The target was an HTH dtxR-type domain-containing protein from Halogranum, possibly just one domain of it: MTPKVEDCLKAIYYLQDGDIPAASSGIASAIGVKPPTVTTMLQRMDDDGLVHYESYQGARLTERGEKGALKVLRNHRLLELFLTEELGYDWAEVHDEADVLEHHLSETLVKRIEVLLGSPAVDPHGEPIPTAASKFENARHSSR

The starting design was a 93-residue minibinder: SKAEEIEQKIKALEKALDKGNFLGAIEIAQELMRAIFRILSPYNEDVRELARKLLKGLGPEEAKAIAEKIVKALDADDPEEAIRILKKAMRNQ

Backbone model:
Amino acid sequence: MTPKVEDCLKAIYYLQDGDIPAASSGIASAIGVKPPTVTTMLQRMDDDGLVHYESYQGARLTERGEKGALKVLRNHRLLELFLTEELGYDWAEVHDEADVLEHHLSETLVKRIEVLLGSPAVDPHGEPIPTAASKFENARHSSR
Amino acid sequence: SKAEEIEQKIKALEKALDKGNFLGAIEIAQELMRAIFRILSPYNEDVRELARKLLKGLGPEEAKAIAEKIVKALDADDPEEAIRILKKAMRNQ
């Protein structure tokens, strides 16, 4: 998958609401492309089994598409933890770096970062499990 | 400090919006609201339920506005006012 397709999967993951598809205009705005471009992307992603796309309703993730989105989200979270905890990035800087790098991590590098961090409690959808001072576990369920 | 963490996330959100990185803004807004809920959950058990409802309804600009008010309440050491701000935001959904 290309970085642009991965960004599209992330956008749909955040914008869909259960069975309610993410509107094509919202997806286009989120990933910074023009409407004809997003329509072409969504049609191709539908053909590839990543989304269910219908004109005038938008797109929602298939099981395969959701796995793709969650892989990139997990990469993003592991990178943020690594950059802040090990390399001293502050919260104002870390997102730009993670946004670029998340598309380019090998599985080996992700695994080694995860082991270095002590296998942090990152949920299966790439969101961090809150620290011991928090009571929000697996809030990700509200995003499906 | 707790307010400082939220302030830094607000700056990251502003930067993403200014650059037209709207997907990044959505992601940062989610993280910002989750941080707020984590910080406030010790003061009120209802915060978890508010969190689930608010995350589905908030765009990045709305999340930023709420967080700015929360920072002011936290700087004043007034977590009850921060809770009232969250509850008010829920009613406006």
């Amino acid at each position: 998958m290309t970085p642009k397709v991965e960004d599209c999967l992330k956008a749909i993951y955040y914008l869909q609401d259960g069975d309610i598809p993410a509107a094509s205009s919202g997806i286009a705005s989120a990933i910074g492309v023009k409407p004809p471009t997003v329509t072409t992307m969504l049609q191709r992603m539908d053909d590839d089994g990543l989304v269910h796309y219908e004109s005038y309703q938008g797109a929602r993730l298939t099981e395969r598409g959701e796995k793709g989105a969650l892989k990139v989200l997990r990469n993003h979270r592991l990178l943020e933890l690594f950059l802040t905890e090990e390399l001293g990035y502050d919260w104002a800087e870390v997102h730009d770096e993670a946004d670029v790098l998340e598309h380019h991590l090998s599985e080996t590098l992700v695994k080694r970062i995860e082991v270095l961090l002590g296998s942090p409690a990152v949920d299966p959808h790439g969101e961090p499990i809150p620290t011991a001072a928090s009571k929000f576990e697996n809030a990700r369920h509200s995003s499906r | 400090s707790k307010a400082e963490e939220i302030e830094q996330k607000i700056k990251a959100l502003e930067k993403a919006l200014d650059k037209g990185n709207f997907l990044g803004a959505i992601e940062i807004a989610q993280e910002l609201m989750r941080a707020i809920f984590r910080i406030l959950s010790p003061y009120n058990e209802d915060v978890r339920e508010l969190a689930r409802k608010l995350l589905k309804g908030l765009g990045p600009e709305e999340a930023k506005a709420i967080a700015e008010k929360i920072v002011k309440a936290l700087d004043a050491d007034d977590p009850e006012e921060a809770i009232r701000i969250l509850k008010k935001a829920m009613r406006n959904q």

The site on the target included helical stretches bearing Lys10, Tyr14 and Ala30, the acids Asp96 and Asp99 beside His95, and loops carrying Trp91, His125 and Glu127. Below, swapped residues always belong to the binder, and the partners they touch to the target. All structures and binding changes came from computer prediction, with nothing measured at the bench.

## Variant 1

We begin in the binder's second helix, with proline in place of Glu31 and histidine in place of Arg38. Glu31 had a salt bridge to the target's Arg77, while Arg38 had no steady partner.

The modelled interface deteriorated. Pro31 lay against Glu127, and His38 found no partner. Proline lacks the backbone NH that a helix uses for hydrogen bonding, so it was the likelier culprit.

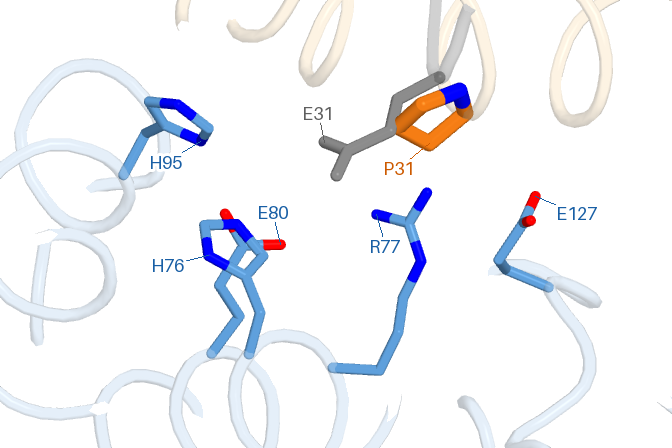
Proline in place of Glu31 near Arg77 and Glu127, with the old side chain gray, the new one orange and target residues blue. These views use one predicted model apiece and draw its polar contacts as dashes; the discussion ignores those that don't recur across predictions.

## Variant 2

Next came tyrosine in place of Gly24, which grazed the target's Asp99, and methionine in place of Glu31, the partner of Arg77.

The pair was predicted to be tolerated, but was not kept. The binder shifted, setting Tyr24 against His95 and Met31 against His125 and Glu127. New packing may have offset the lost salt bridges to the target's Arg77 and Lys10.

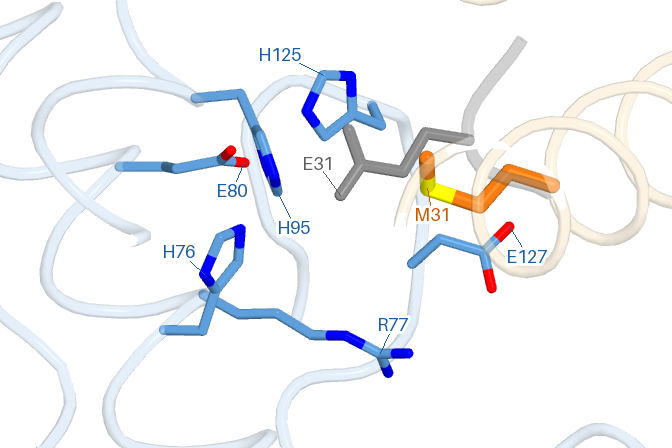
Methionine in place of Glu31, with the target's Arg77, His125 and Glu127.

## Variant 3

This variant had leucine in place of the unengaged Arg38 and alanine in place of Lys56, a third-helix residue that paired with the target's Asp17 and touched Ser142.

Predicted affinity hardly moved, and the starting design remained the running best. Neither new residue held a contact, and the pose shifted. The Asp17 bridge appeared dispensable.

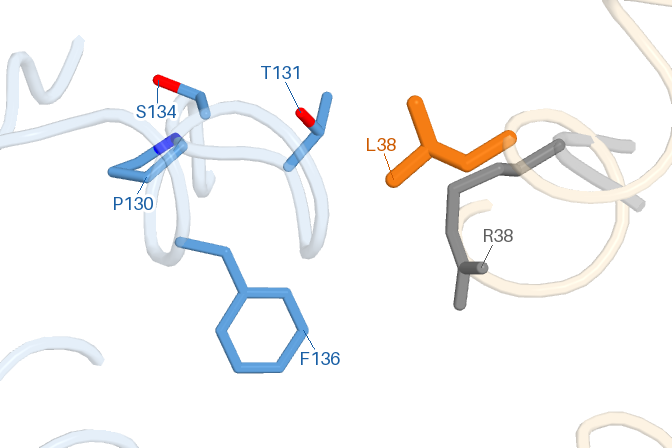
Leucine in place of Arg38, with the target's Pro130, Thr131 and Phe136.

## Variant 4

Here we had tyrosine in place of Ile28, which rested on the target's His95, and lysine in place of Glu31, which paired with Arg77 but lay near the like-charged Glu80.

The swaps were expected to reduce affinity. Yet Tyr28 still met His95, and Lys31 gained a salt bridge to Glu80 and a hydrogen bond to His95. The binder moved, perhaps to accommodate the ring, but the contacts offered no clear explanation.

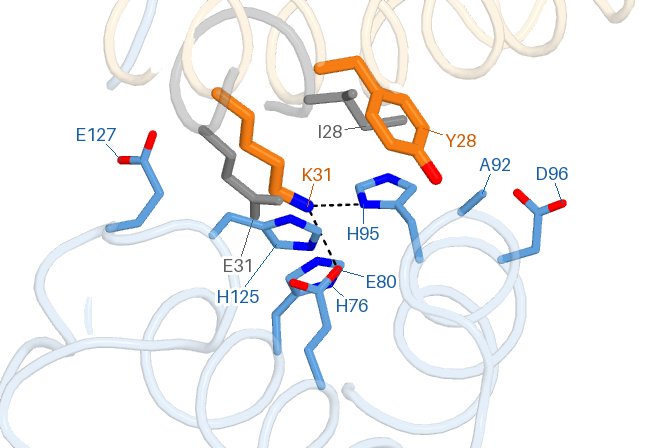
Lysine in place of Glu31 and tyrosine in place of Ile28, with the target's Glu80 and His95.

## Variant 5

Now consider glutamine in place of both Leu23 and Ser41. Leu23 nestled among the target's Asp7, Lys10, Ala11 and Ala30, with a backbone hydrogen bond to Ala30. Ser41 had no regular contact.

This was predicted to be severely damaging, and no reliable pose emerged. A polar amide probably suited that patch of small and aliphatic surfaces poorly, although the swap was not tested alone.

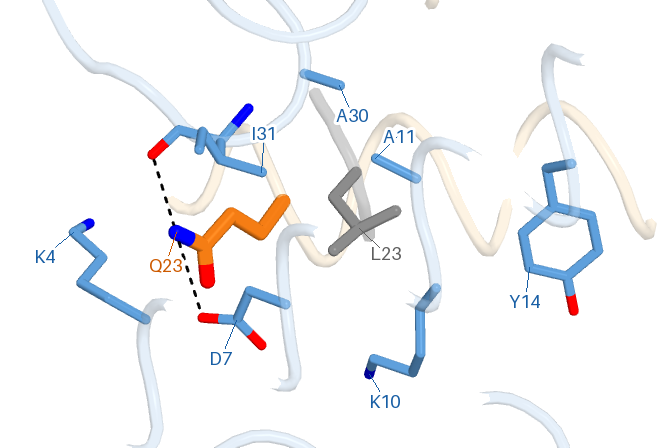
Glutamine in place of Leu23, with the target's Asp7, Lys10, Ala11 and Ala30.

## Variant 6

Three swaps came together: proline in place of Ala12, valine in place of Ile26, and phenylalanine in place of Glu31. The old residues touched the target's Ala92, Tyr14 and Arg77, respectively.

The modelled interface deteriorated sharply, leaving the binder's placement uncertain. Proline may have distorted the first helix, but the shorter valine or the bulky phenylalanine could also have contributed.

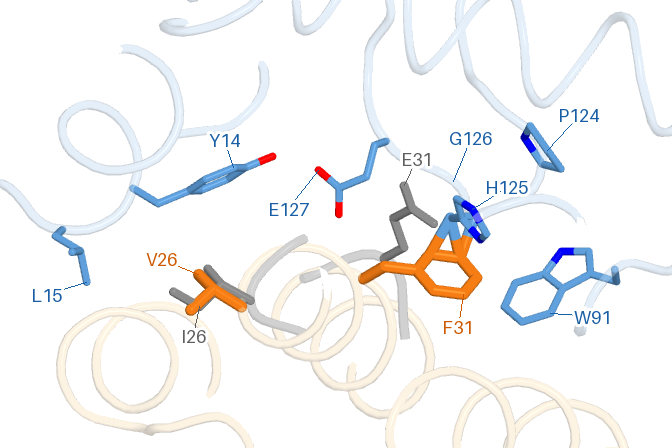
Phenylalanine in place of Glu31 and valine in place of Ile26, with the target's Tyr14, His125 and Glu127.

## Variant 7

Then came methionine in place of Ala12, asparagine in place of Phe22, and methionine in place of Ala35. Ala12 touched the target's Ala92, Phe22 lay across Ser29 and Ala30, and Ala35 had no steady partner.

The combination was predicted to be advantageous, and all three swaps entered the running best. Met12 reached Trp91 and His95, Asn22 hydrogen-bonded to Ser29 and its backbone, and Met35 made no consistent contact. In the shifted pose, the binder's Gln30 and Lys56 also bonded to the target's backbone around Tyr14. Flexible packing against rings and a polar match for serine plausibly both helped.

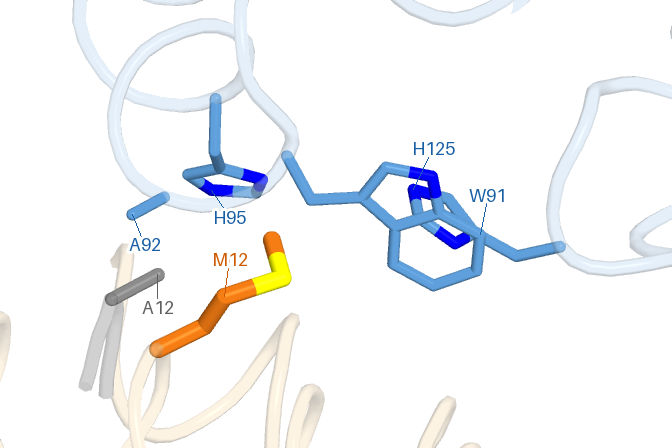
Methionine in place of Ala12, with the target's Trp91, Ala92 and His95.

## Variant 8

On that background we had phenylalanine in place of Asn22 and methionine in place of Glu27. Asn22 bonded to the target's Ser29, while Glu27 paired with Lys10, bonded to His95 and lay against Tyr14.

The modelled interface deteriorated. Phe22 touched only Ala30, and Met27 rested on Lys10, Tyr14 and His76. Nonpolar packing apparently failed to replace the lost polar bonds.

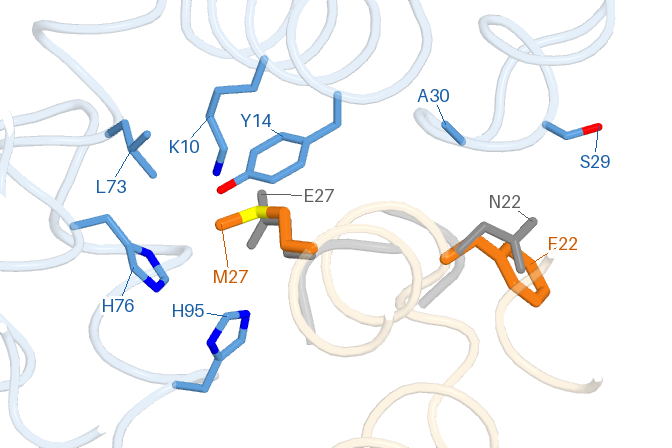
Methionine in place of Glu27 and phenylalanine in place of Asn22, with the target's Lys10, Tyr14 and Ser29.

## Variant 9

This one carried glutamate in place of Lys9, phenylalanine in place of Met12, and serine in place of Asn22. Lys9 touched the target's His125, Met12 lay on Trp91 and His95, and Asn22 bonded to Ser29.

Affinity was expected to fall steeply, and no trustworthy pose was found. A rigid ring may have fitted less well than methionine, though the charge reversal and the shorter serine were suspects too.

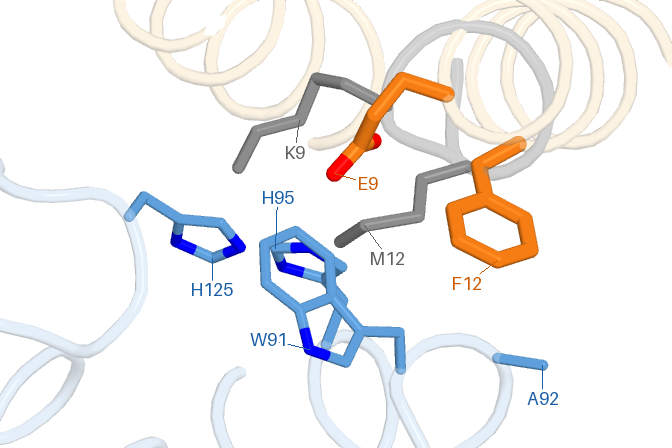
Phenylalanine in place of Met12 and glutamate in place of Lys9, with the target's Trp91, His95 and His125.

## Variant 10

Next we had glutamate in place of Met12, the partner of the target's Trp91 and His95, and isoleucine in place of Glu31, which by now rested on Glu127.

These swaps were predicted to be damaging. Ile31 kept its contact, whereas Glu12 held Trp91 but lost His95. A carboxylate was probably a poorer match for those rings than methionine.

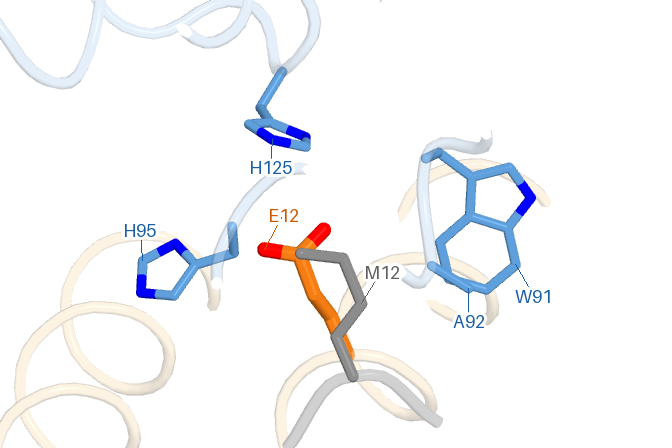
Glutamate in place of Met12, with the target's Trp91 and His95.

## Variant 11

Along the second helix came tyrosine in place of Ile26, arginine in place of Gln30, and glutamine in place of Glu31. The first two old residues lay against the target's Tyr14, with Gln30 bonding to its backbone, and Glu31 touched Glu127.

A large loss of affinity was predicted, with no dependable pose. Two larger side chains may have crowded Tyr14.

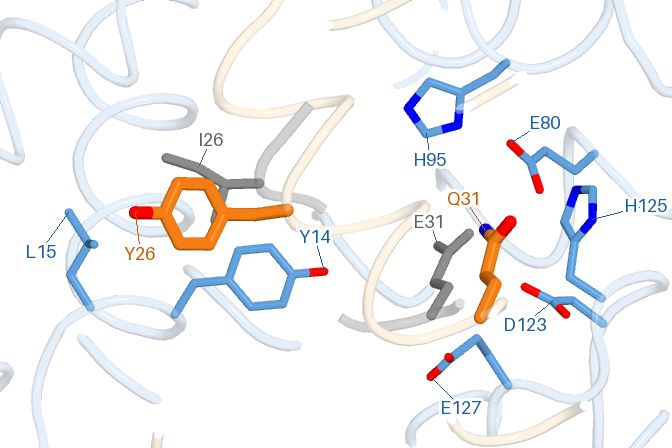
Glutamine in place of Glu31 and tyrosine in place of Ile26, with the target's Tyr14, Leu15 and Glu127.

## Variant 12

Here there was methionine in place of Gln8, threonine in place of Lys9, and glutamine in place of Arg34. Gln8 touched the target's Trp91, Lys9 touched His125, and Arg34 formed a salt bridge with Glu127.

The variant was expected to reduce affinity. Met8 stayed on Trp91, but Thr9 only brushed Ala133 and Gln34 disengaged. The binder shifted, and its Lys15 lost a bridge to Asp96. Shorter, neutral residues at 9 and 34 probably loosened the hold on the His125 loop.

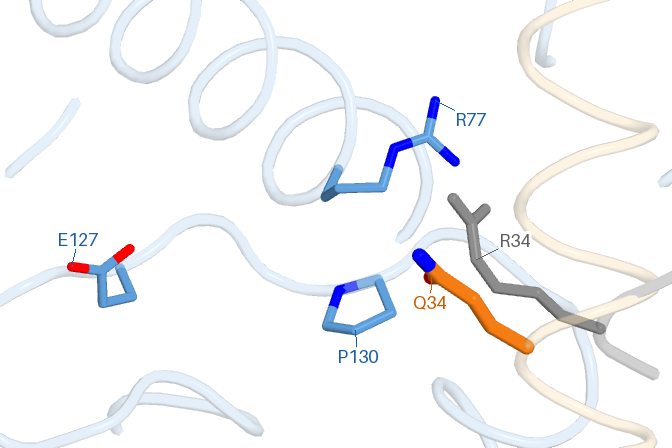
Glutamine in place of Arg34, with the target's Arg77 and Glu127.

## Variant 13

Now take leucine in place of Lys9, asparagine in place of Glu27, and glycine in place of Gln30. Lys9 met the target's His125, Glu27 linked Lys10 and His95, and Gln30 bonded to the Tyr14 backbone.

The modelled interface deteriorated badly, and the binder could not be placed with confidence. Asparagine cannot form a salt bridge, and glycine has no side chain and destabilizes helices, so several losses may have compounded.

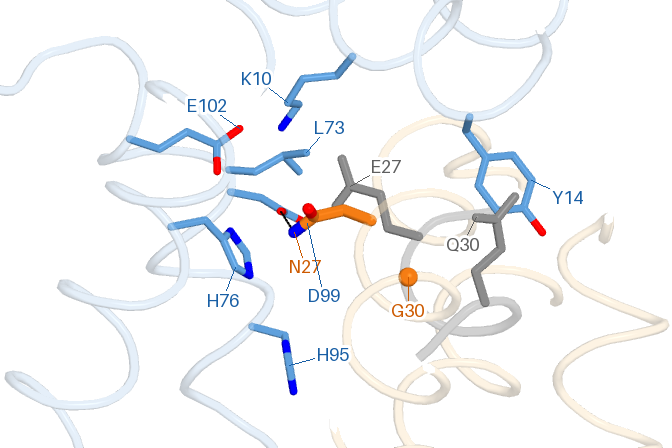
Asparagine in place of Glu27 and glycine in place of Gln30, with the target's Lys10, Tyr14 and His95.

## Variant 14

This variant had histidine in place of Lys15 and lysine in place of Gly57. Lys15 paired with the target's Asp96 and bonded to the Ala92 backbone, while Gly57 had no steady contact.

The pair was expected to enhance affinity, and both swaps joined the running best. His15 hydrogen-bonded to Asp96, and Lys57 found no regular partner. The contacts alone did not explain the gain. Histidine may have fitted more compactly, or replacing glycine may have steadied the third helix.

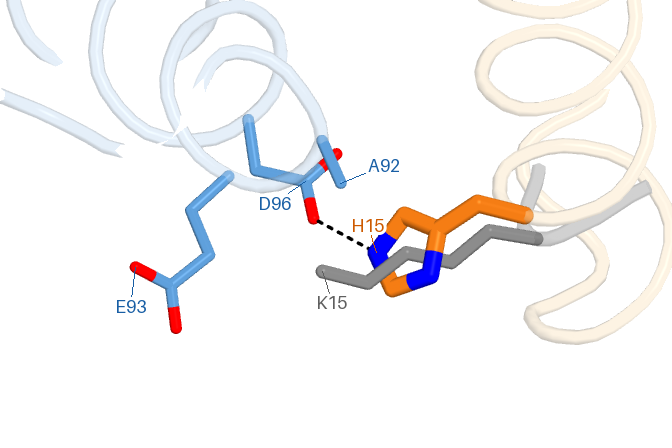
Histidine in place of Lys15, with the target's Ala92, Glu93 and Asp96.

## Variant 15

Then we had leucine in place of Asn21, a loop residue bonded to the target's Asp99, and glycine in place of Arg52, which by then lacked a steady partner.

The prediction was severely damaging for this pair, with no credible pose. Leucine's side chain cannot hydrogen-bond to aspartate, and glycine may have weakened the third helix.

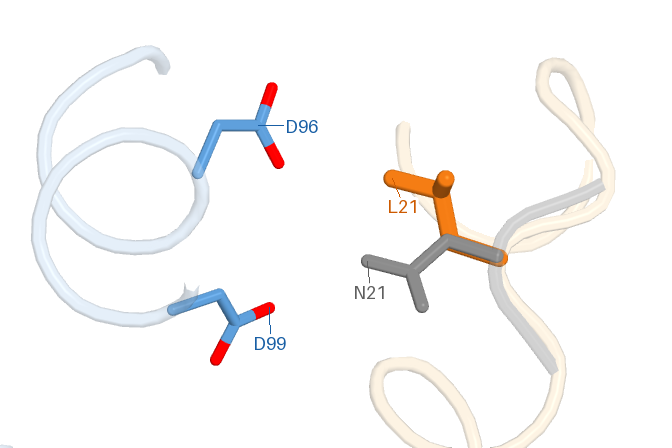
Leucine in place of Asn21, with the variant laid onto the earlier design's pose beside the target's Asp96 and Asp99.

## Variant 16

Next were lysine in place of His15, methionine in place of Ile26, and histidine in place of Arg48. His15 bonded to the target's Asp96, Ile26 lay on Tyr14 and Leu15, and Arg48 was unengaged.

Predicted affinity dropped sharply. Met26 kept both partners, and His48 had none. Lys15 bonded to the Ala92 backbone instead of Asp96, and the binder's Lys11 and Glu31 lost their packing. Losing Asp96 may have mattered, but these modest changes did not readily explain so large a fall.

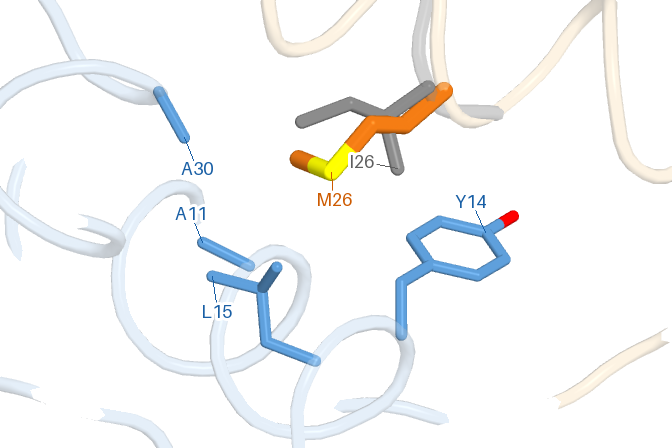
Methionine in place of Ile26, with the target's Tyr14 and Leu15.

## Variant 17

Here came asparagine in place of His15, the partner of the target's Asp96, and phenylalanine in place of Leu23, which sat among Asp7, Lys10 and Ala11.

The modelled interface deteriorated greatly, and no convincing pose remained. Together with the earlier glutamine variant, this suggested that position 23 depended on both shape and nonpolar character, although Asn15 could have shared the blame.

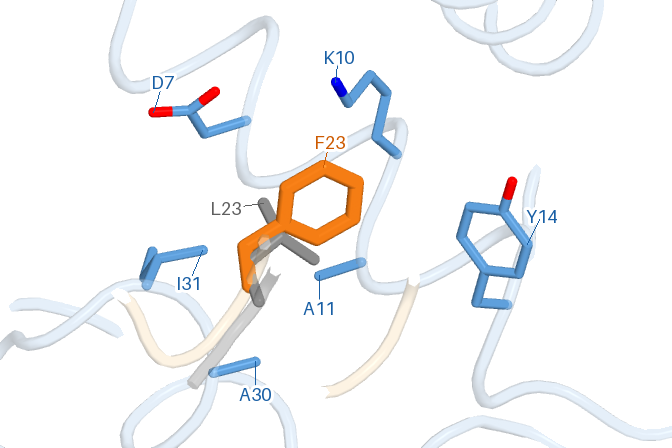
Phenylalanine in place of Leu23, with the target's Asp7, Lys10 and Ala11.

## Variant 18

This variant combined glutamate in place of His15, phenylalanine in place of Ile28, and lysine in place of Arg34. The old residues met the target's Asp96, His95 and Glu127, respectively.

The swaps were expected to reduce affinity. Glu15 put a negative charge beside Asp96, Phe28 stayed on His95, and Lys34 scarcely reached Glu127. The binder's Asn21 and Glu27 also lost hydrogen bonds. Repulsion from Asp96 was a plausible contributor.

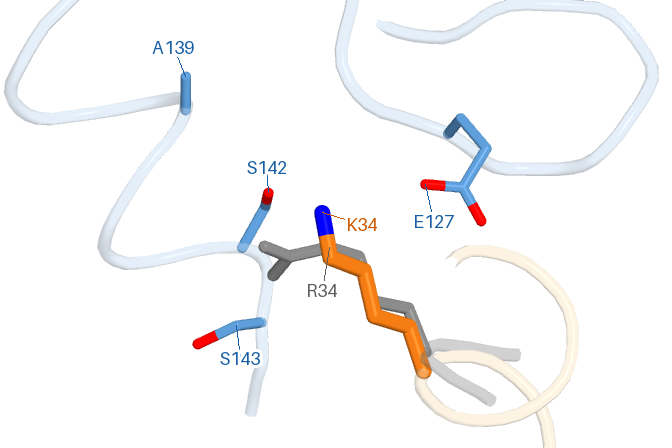
Lysine in place of Arg34, with the target's Glu127, Ala139 and Ser142.

## What the predictions favored

The overall best was variant 14: SKAEEIEQKIKMLEHALDKGNNLGAIEIAQELMRMIFRILSPYNEDVRELARKLLKKLGPEEAKAIAEKIVKALDADDPEEAIRILKKAMRNQ

It carried Met12, His15, Asn22, Met35 and Lys57, and its confidently modelled interface was far better than the starting one. In the final model, Met35 also touched the target's His125, and the binder's Arg38 paired with Glu127.

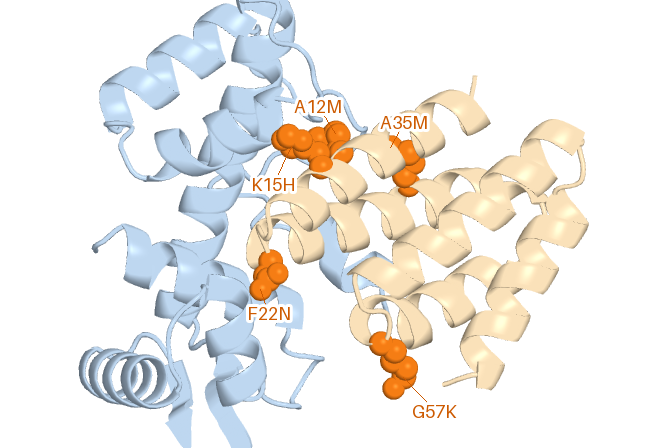
The final complex, with the target pale blue, the binder pale orange and side chains that differ from the start as orange spheres.

Because swaps always came in groups, the lessons for single positions remained inferences. The predictions favored flexible nonpolar methionine at binder position 12 against the target's Trp91 and His95, leucine at 23 beside Ala11, and isoleucine at 26 and 28 against Tyr14 and His95.

Around that packing they favored matched polar groups: the binder's His15 and Lys19 for the target's Asp96, Asn21 for Asp99, Asn22 for Ser29, Glu27 for Lys10 and His95, and Gln30 and Lys56 for the backbone around Tyr14. The long Lys9 and Arg34 suited the target's His125 and Glu127 loop.

The predictions argued against proline within the helices, new glycines, aromatic rings at binder positions 23, 26 and 28, acids at 12 and 15, and nonpolar replacements for the hydrogen-bonding residues at 21, 22 and 27.